User: The target is the flagellar protein FliT from Paenibacillus.

Target sequence: MVSVHEMQLLEQLLDVTKQISMLVFDQEESLEQLTILQATQDELREQLDQLGFSAQTADASAKAIIAECFQLEQSIQKRLQLEQNMIKAEINKLQAGNLMKNRYQQAYSQVEGYFIDNKK

Starting binder: NSSSSSFISYASAIAENADPELEKQLEEEIEKVKEEGEDDEEKEREIRRLEARLEILKIYRYQIFFLAILEYALLQIEEEEEEEEE

A model of the two together, with the target as the first chain:
């Protein structure tokens, strides 16, 4: 049995989750909106927890909302995993570039010291 | 209770998608950029770019946590429905 307030919170949770699913994750403006929507998602979850909401005792309407939220979140997860994979590749390139820069700087410093000594 | 054991299993599988070491690596790269070079517009733009990447990783970590909560809820629903089918 789900209270009217619990159902309202579940409907808001679905709406927020749909909004997250509609964002384009590679735009800086979307990141600010994503953070706001996540904070809202977390607040709605906390309010449901404080009310004692249980999926086991939920009626069919509430269970359908939970199932739809789950399907949306699976899609969101796949899209964000792609972003994580791209970031990992970017960091690997930065770390490889830093190794090359350090080796170049070491070699350059040895040459620079050689020229200084020869001026004497 | 077996339900608690099932949630731990789902949480573990979902947690493997998050990479907290990647967040630490990116934080380290941001600090390196802050320490290097001249404080100019190019450096500031690079810092903003990397910080945006860090925000994406934090967003992903939370979404994985929320996905785990929903999976656990659906597992509880499936257990209730199996008992009723008899």
């Amino acid at each position: 049995m789900v209270s009217v307030h619990e159902m309202q919170l579940l409907e808001q949770l679905l709406d927020v989750t749909k909004q997250i699913s509609m964002l384009v994750f590679d735009q800086e403006e979307s990141l600010e909106q994503l953070t706001i929507l996540q904070a809202t998602q977390d607040e709605l979850r906390e309010q449901l927890d404080q009310l004692g909401f249980s999926a086991q005792t939920a009626d069919a309407s509430a269970k359908a909302i939970i199932a739809e939220c789950f399907q949306l979140e699976q899609s969101i997860q796949k899209r964000l995993q792609l972003e994580q994979n791209m970031i990992k590749a970017e960091i690997n390139k930065l770390q490889a570039g830093n190794l090359m820069k350090n080796r170049y700087q070491q070699a350059y410093s040895q040459v620079e010291g050689y020229f200084i000594d020869n001026k004497k | 209770n077996s339900s608690s054991s099932s949630f731990i299993s789902y949480a573990s599988a979902i947690a493997e998608n998050a990479d907290p070491e990647l967040e630490k690596q990116l934080e380290e790269e941001i600090e390196k950029v802050k320490e290097e070079g001249e404080d100019d517009e190019e450096k500031e733009r690079e810092i903003r770019r990397l910080e945006a990447r860090l925000e994406i990783l934090k967003i992903y970590r939370y979404q994985i946590f929320f996905l785990a909560i929903l999976e656990y809820a659906l597992l509880q629903i499936e257990e209730e429905e199996e008992e009723e089918e008899e």

All structures and binding effects here are computed estimates, untested by experiment.

What do the binder edits E29Q, R49L and L70Q do?

Reply: Predicted affinity decreases sharply, so the starting design remains the current lead. Originally, Glu29 hydrogen-bonds to FliT's Asn98, Arg49 pairs with its Glu90, and Leu70 rests against its Cys69, Phe70 and Glu73. The variant cannot be placed reliably, but removing a salt bridge and making a hydrophobic contact polar could both hurt.

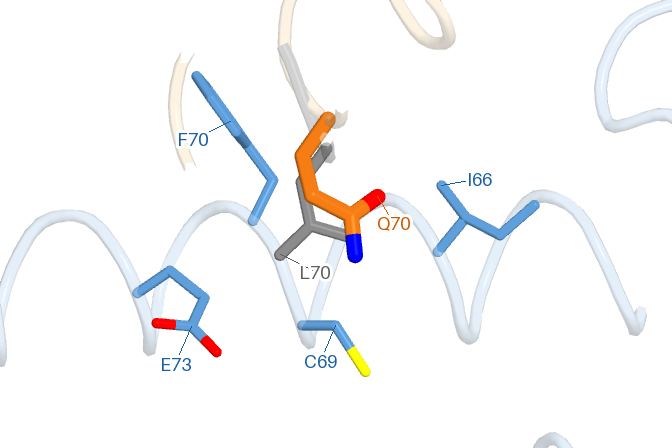
L70Q near FliT's Cys69, Phe70 and Glu73, with the old side chain gray, the new one orange and target residues blue. The close-ups each come from a single predicted structure, whose polar contacts are dashed; some don't hold up in repeat predictions, and the text doesn't count them.

User: What about D19L, R53T, Q76K and E80Y?

Reply: The modelled interaction gets weaker. Replacing Asp19 and Arg53 removes salt bridges to FliT's Lys88 and Glu90. Lys76 only grazes target Gln56, while Tyr80 lies against target Gln56 and Thr57, apparently too little compensation for the lost charge pairs.

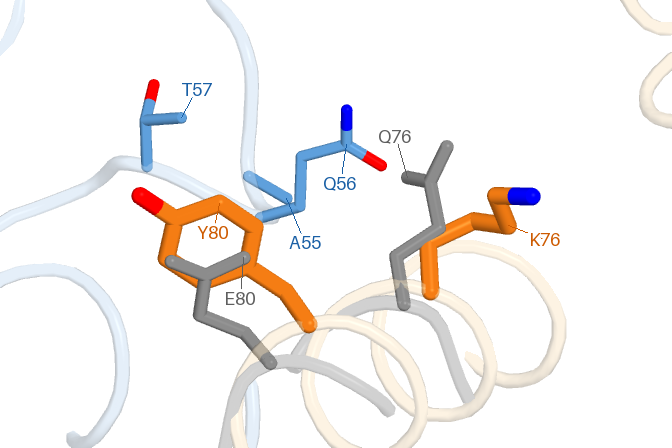
E80Y and Q76K beside FliT's Gln56 and Thr57.

User: And E55M, Y60Q and Q63T?

Reply: Predicted affinity increases, making this variant the current lead. Where Tyr60 hydrogen-bonds only to FliT's Gln77, Gln60 also bonds to its Gln81 and Gln84; an amide, both donor and acceptor, plausibly suits this glutamine cluster. Thr63 keeps the hydrogen bond to target Gln38 but loses that to Glu73, and Met55 adds packing against target Leu31. No edit can be credited alone.

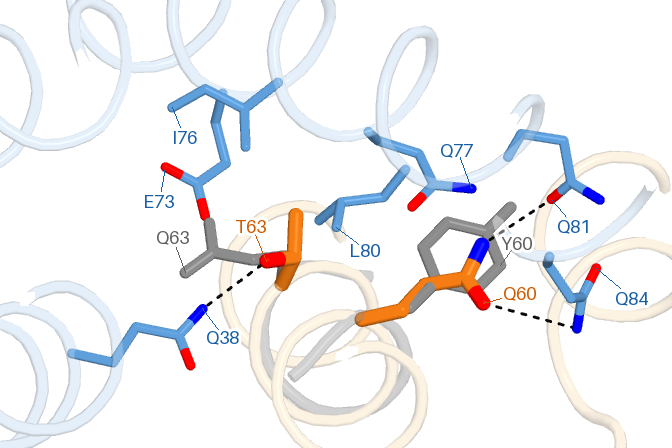
Q63T and Y60Q among FliT's Gln38, Gln77, Gln81 and Gln84.

User: How do E16L, T63H and L67M fare?

Reply: They make the modelled interaction weaker. Position 16 has no steady contact, and Met67 keeps Leu67's partners. His63 trades the hydrogen bond to FliT's Gln38 for one to Glu73, while binder Gln60 and Tyr62 lose bonds to target Gln77 and Asp42. The larger ring may disturb its neighbours.

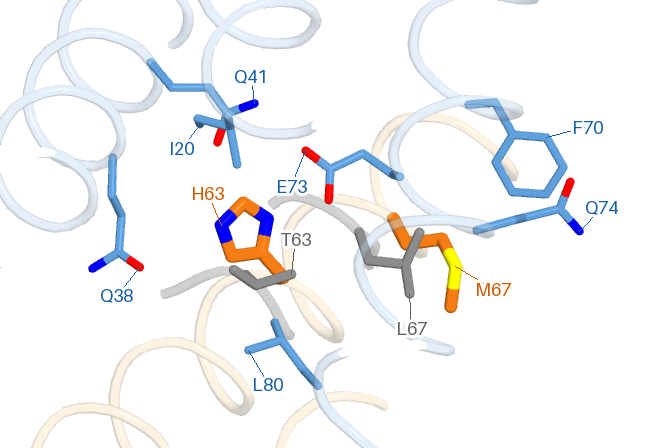
T63H and L67M near FliT's Gln38, Phe70 and Glu73.

User: What happens with E16Q, Y62N and T63R?

Reply: Predicted affinity decreases greatly. Asn62 loses the tyrosine's packing and its hydrogen bonds to FliT's Asp42, probably through lack of reach. Arg63 gains a salt bridge to target Glu73 and a hydrogen bond to Gln41, but gives up the bond to Gln38. Gln16 stays off the interface.

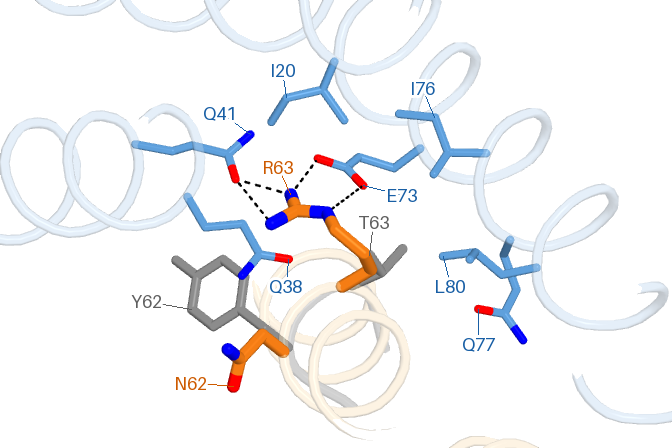
T63R and Y62N beside FliT's Gln38, Gln41 and Glu73.

User: What about L22W, F66W and L70F?

Reply: The modelled interaction gets much weaker. Trp22 exchanges FliT's Gln84 for Asn92, Trp66 adds a hydrogen bond to its Gln41, and Phe70 reaches its Leu13. However, binder Ile59 loses contact with target Leu31 and its backbone bond to Gln38, suggesting that the added bulk unseats the helix.

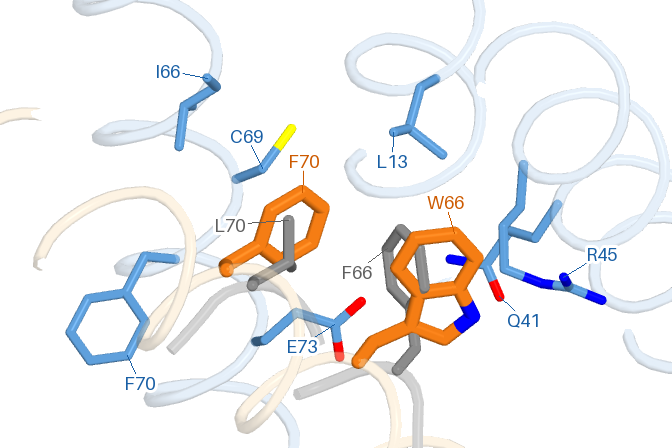
F66W and L70F near FliT's Leu13, Gln41 and Phe70.

User: And F65K, L70V and A73I?

Reply: Predicted affinity is essentially unchanged, and the current lead stays. Lys65 loses the phenylalanine's packing against FliT's Arg45. Val70 keeps target Phe70 but leaves Cys69 and Glu73, while both it and Ile73 engage target Ile66. These hydrophobic gains may offset the losses.

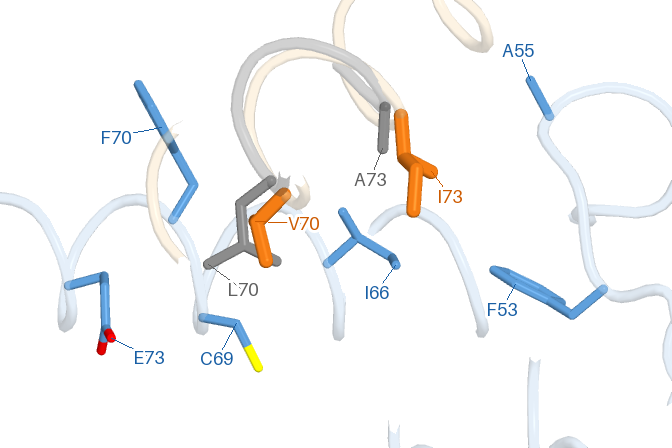
L70V and A73I around FliT's Ile66 and Phe70.

User: What do K32A, R53A, Y62E and F66Y do?

Reply: Predicted affinity decreases. Ala53 cannot form the salt bridge to FliT's Glu90, and Glu62 replaces hydrogen bonds to its Asp42 with a nearby negative charge, which is probably repulsive. Tyr66 picks up bonds to that aspartate but leaves target Leu13 and Glu73. Lys32 has little contact to lose.

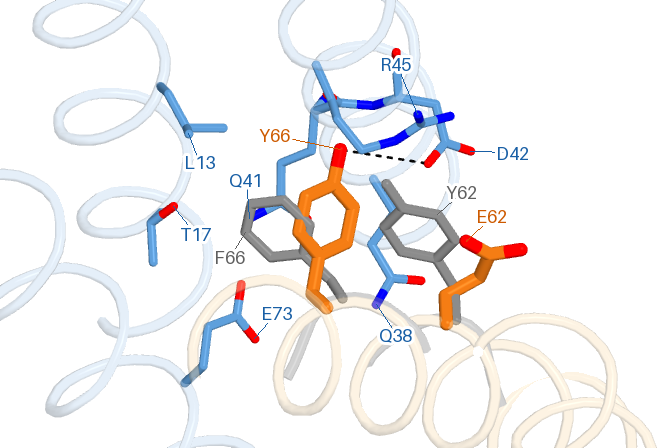
F66Y and Y62E near FliT's Gln41, Asp42 and Arg45.

User: How about I59A, L67I, I69V and E80A?

Reply: The modelled interaction holds about steady, so these edits are not kept. Ile67 and Val69 retain their predecessors' partners. Ala59 loses packing against FliT's Leu31, Gln38 and Leu80, and Ala80 loses a hydrogen bond to its Gln56. A new salt bridge from binder Glu81 to target Lys63 may help compensate.

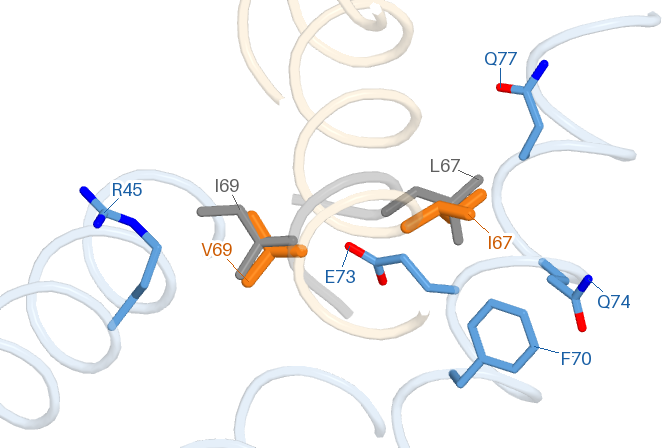
L67I and I69V beside FliT's Arg45, Phe70 and Gln74.

User: What follows from L50Y, Q60F, F65S and A73P?

Reply: There is a large decrease in predicted affinity, and the binder shifts position. Phe60 cannot hydrogen-bond to FliT's glutamine cluster, and Ser65 leaves its Arg45, although Tyr50 reaches its Leu94. Pro73 sits within the main binding helix, which it may distort.

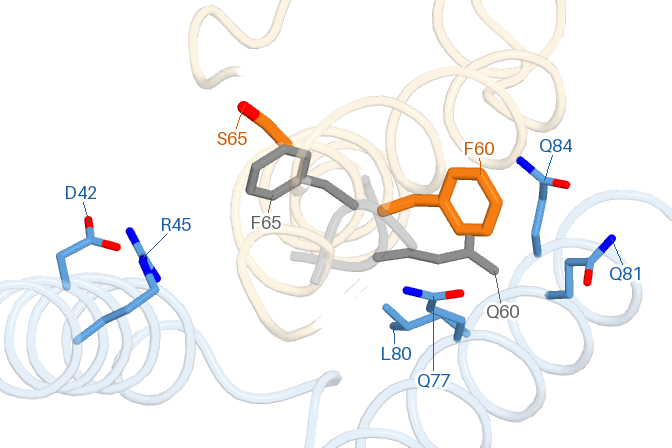
Q60F and F65S near FliT's Arg45, Gln77, Gln81 and Gln84.

User: And Q76F, E80N and E81N?

Reply: Predicted affinity hardly moves, leaving the current lead in place. Phe76 settles against FliT's Gln56, Asn80 bonds to that residue's backbone, and position 81 still only brushes target Lys63. This end of the helix seems tolerant.

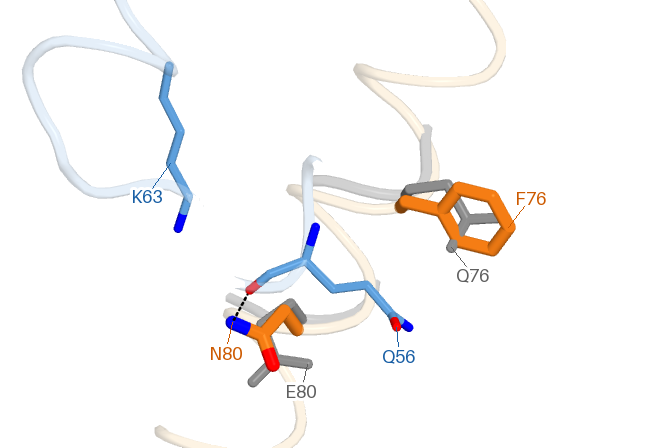
E80N and Q76F near FliT's Gln56 and Lys63.

User: What about N17T, E29A, I56V and E71N?

Reply: The modelled interaction is about as strong as before, and the edits are dropped. Val56 still meets FliT's Leu31, Glu83 and Ile87, and Asn71 its Phe70. Thr17 gains a backbone hydrogen bond to target Gln84, perhaps balancing Ala29's looser contact with target Leu94.

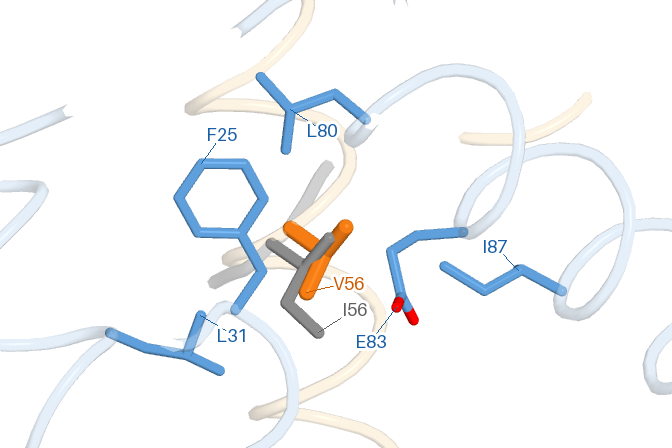
I56V among FliT's Leu31, Glu83 and Ile87.

User: How do L22F, A52W and E71R fare?

Reply: The modelled interaction gets far weaker. Leu22 fits against FliT's Gln84, Lys88 and Ile91, whereas Phe22 merely skims Gln84. Trp52 gains target Asp26, Glu28 and Leu31, and Arg71 keeps target Phe70. Binder Leu57 also loses target Ile87, so the new rings may disrupt the fit.

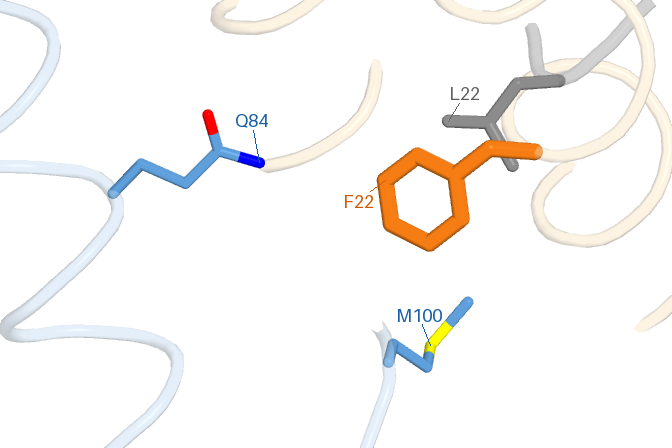
L22F near FliT's Gln84 and Met100, with the old binder overlaid on the new pose.

User: What happens with N17Q, D19F, A52M and L70M?

Reply: The modelled interaction gets stronger, and this variant becomes the current lead. Met52 reaches FliT's Gln27, Glu28 and Leu31, plausibly filling space that alanine leaves empty. Phe19 trades a salt bridge with target Lys88 for packing against Gln84. Met70 keeps target Cys69 and Phe70 but leaves Glu73, and Gln17 has no steady contact. Their contributions cannot be separated.

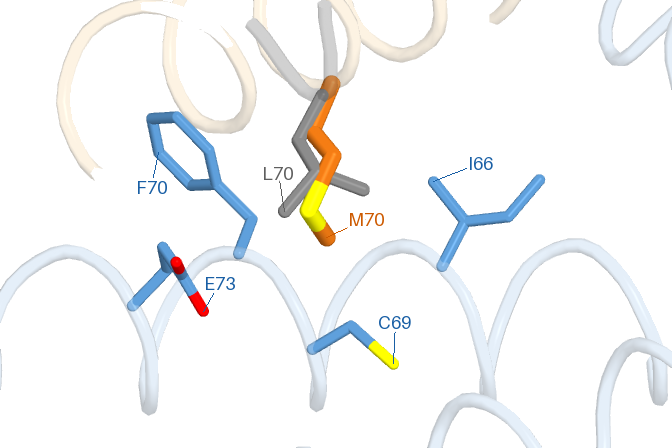
L70M beside FliT's Ile66, Cys69, Phe70 and Glu73.

User: And F19E, L22E, E29Q and M70L?

Reply: Predicted affinity decreases. Glu19 and Glu22 abandon the surface formed by FliT's Gln84, Lys88 and Ile91, and Gln29 leaves its Leu94. Binder Arg53 also loses its salt bridge. Leu70 regains target Glu73, so the damage more likely comes from the other edits.

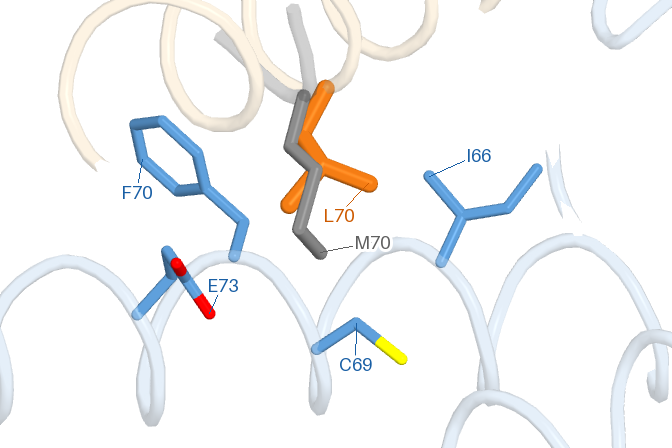
M70L beside FliT's Cys69, Phe70 and Glu73.

User: What do F19L, L22V, R48Q and R53T do?

Reply: They decrease predicted affinity steeply. The smaller Leu19 and Val22 lose their hold around FliT's Gln84, while replacing the arginines removes salt bridges to its Glu28 and Glu90. Thr53 gains a backbone bond to target Gln84 but leaves Ile87. Both lost packing and lost charge pairing probably matter.

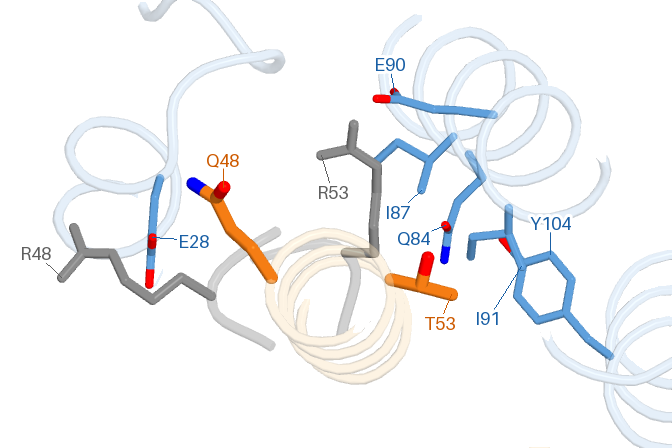
R53T and R48Q near FliT's Glu28, Gln84, Ile87 and Glu90.

User: How about A18K, I59A and E84A?

Reply: The modelled interaction gets weaker. Binder positions 18 and 84 make no steady contact, which points to Ala59. It keeps FliT's Leu34 and the backbone bond to Gln38 but loses Leu31 and Leu80. The earlier variant containing I59A holds level, possibly because its other edits mask the cost.

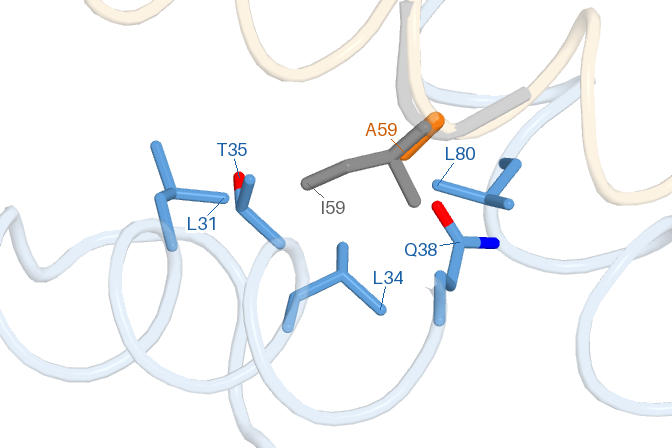
I59A among FliT's Leu31, Leu34, Gln38 and Leu80.

User: What about E46L, R48A, I56A and L67V?

Reply: Predicted affinity decreases substantially. Leu46 removes a like charge near FliT's Glu90, but Ala48 forfeits the salt bridge to its Glu28. Ala56 loses packing against target Phe25, Leu31 and Ile87, and Val67 retains only target Glu73. Shortening both hydrophobic side chains probably loosens the helix.

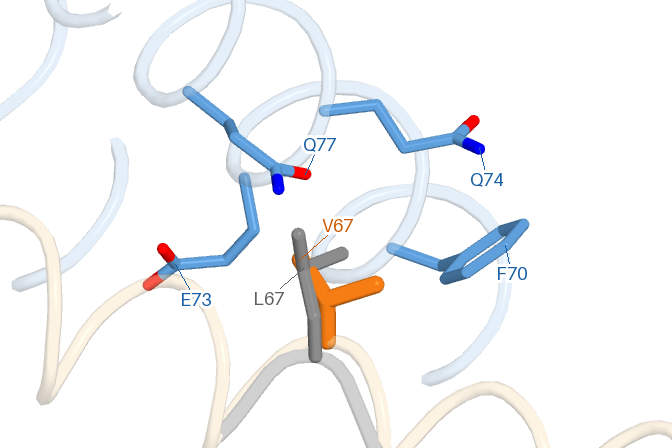
L67V near FliT's Phe70, Glu73, Gln74 and Gln77.

User: Which design is best overall, and what does FliT want from a binder?

Reply: The best predicted design carries N17Q, D19F, A52M, E55M, Y60Q, Q63T and L70M.

Its sequence: NSSSSSFISYASAIAEQAFPELEKQLEEEIEKVKEEGEDDEEKEREIRRLEMRLMILKIQRYTIFFLAIMEYALLQIEEEEEEEEE

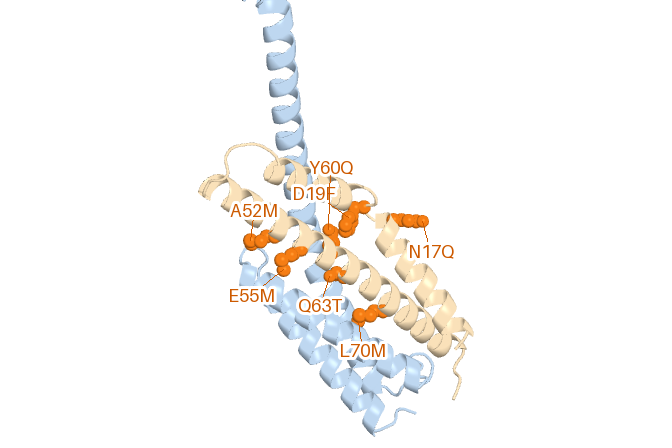
The final complex, with FliT pale blue, the binder pale orange and side chains that differ from the start as orange spheres.

The predictions favor a long helix with fitted hydrophobic side chains: Met52, Met55, Ile56 and Ile59 around FliT's Leu31, Phe66 against its Leu13, and Leu67 and Met70 against its Phe70. From the neighbouring helix, Leu22 covers target Ile91. Valine at 56 and isoleucine at 67 appear tolerated.

Among polar contacts, they favor Gln60 at FliT's glutamine cluster, Tyr62 at its Asp42, a compact Thr63 at its Gln38, and arginines at 48, 49 and 53 facing its Glu28 and Glu90.

Although the edits come in groups, the predictions argue against removing those arginines, replacing Leu22 or Tyr62, enlarging positions 63 or 66, trimming 56 or 59 to alanine, making 70 polar, or putting proline in the binding helix.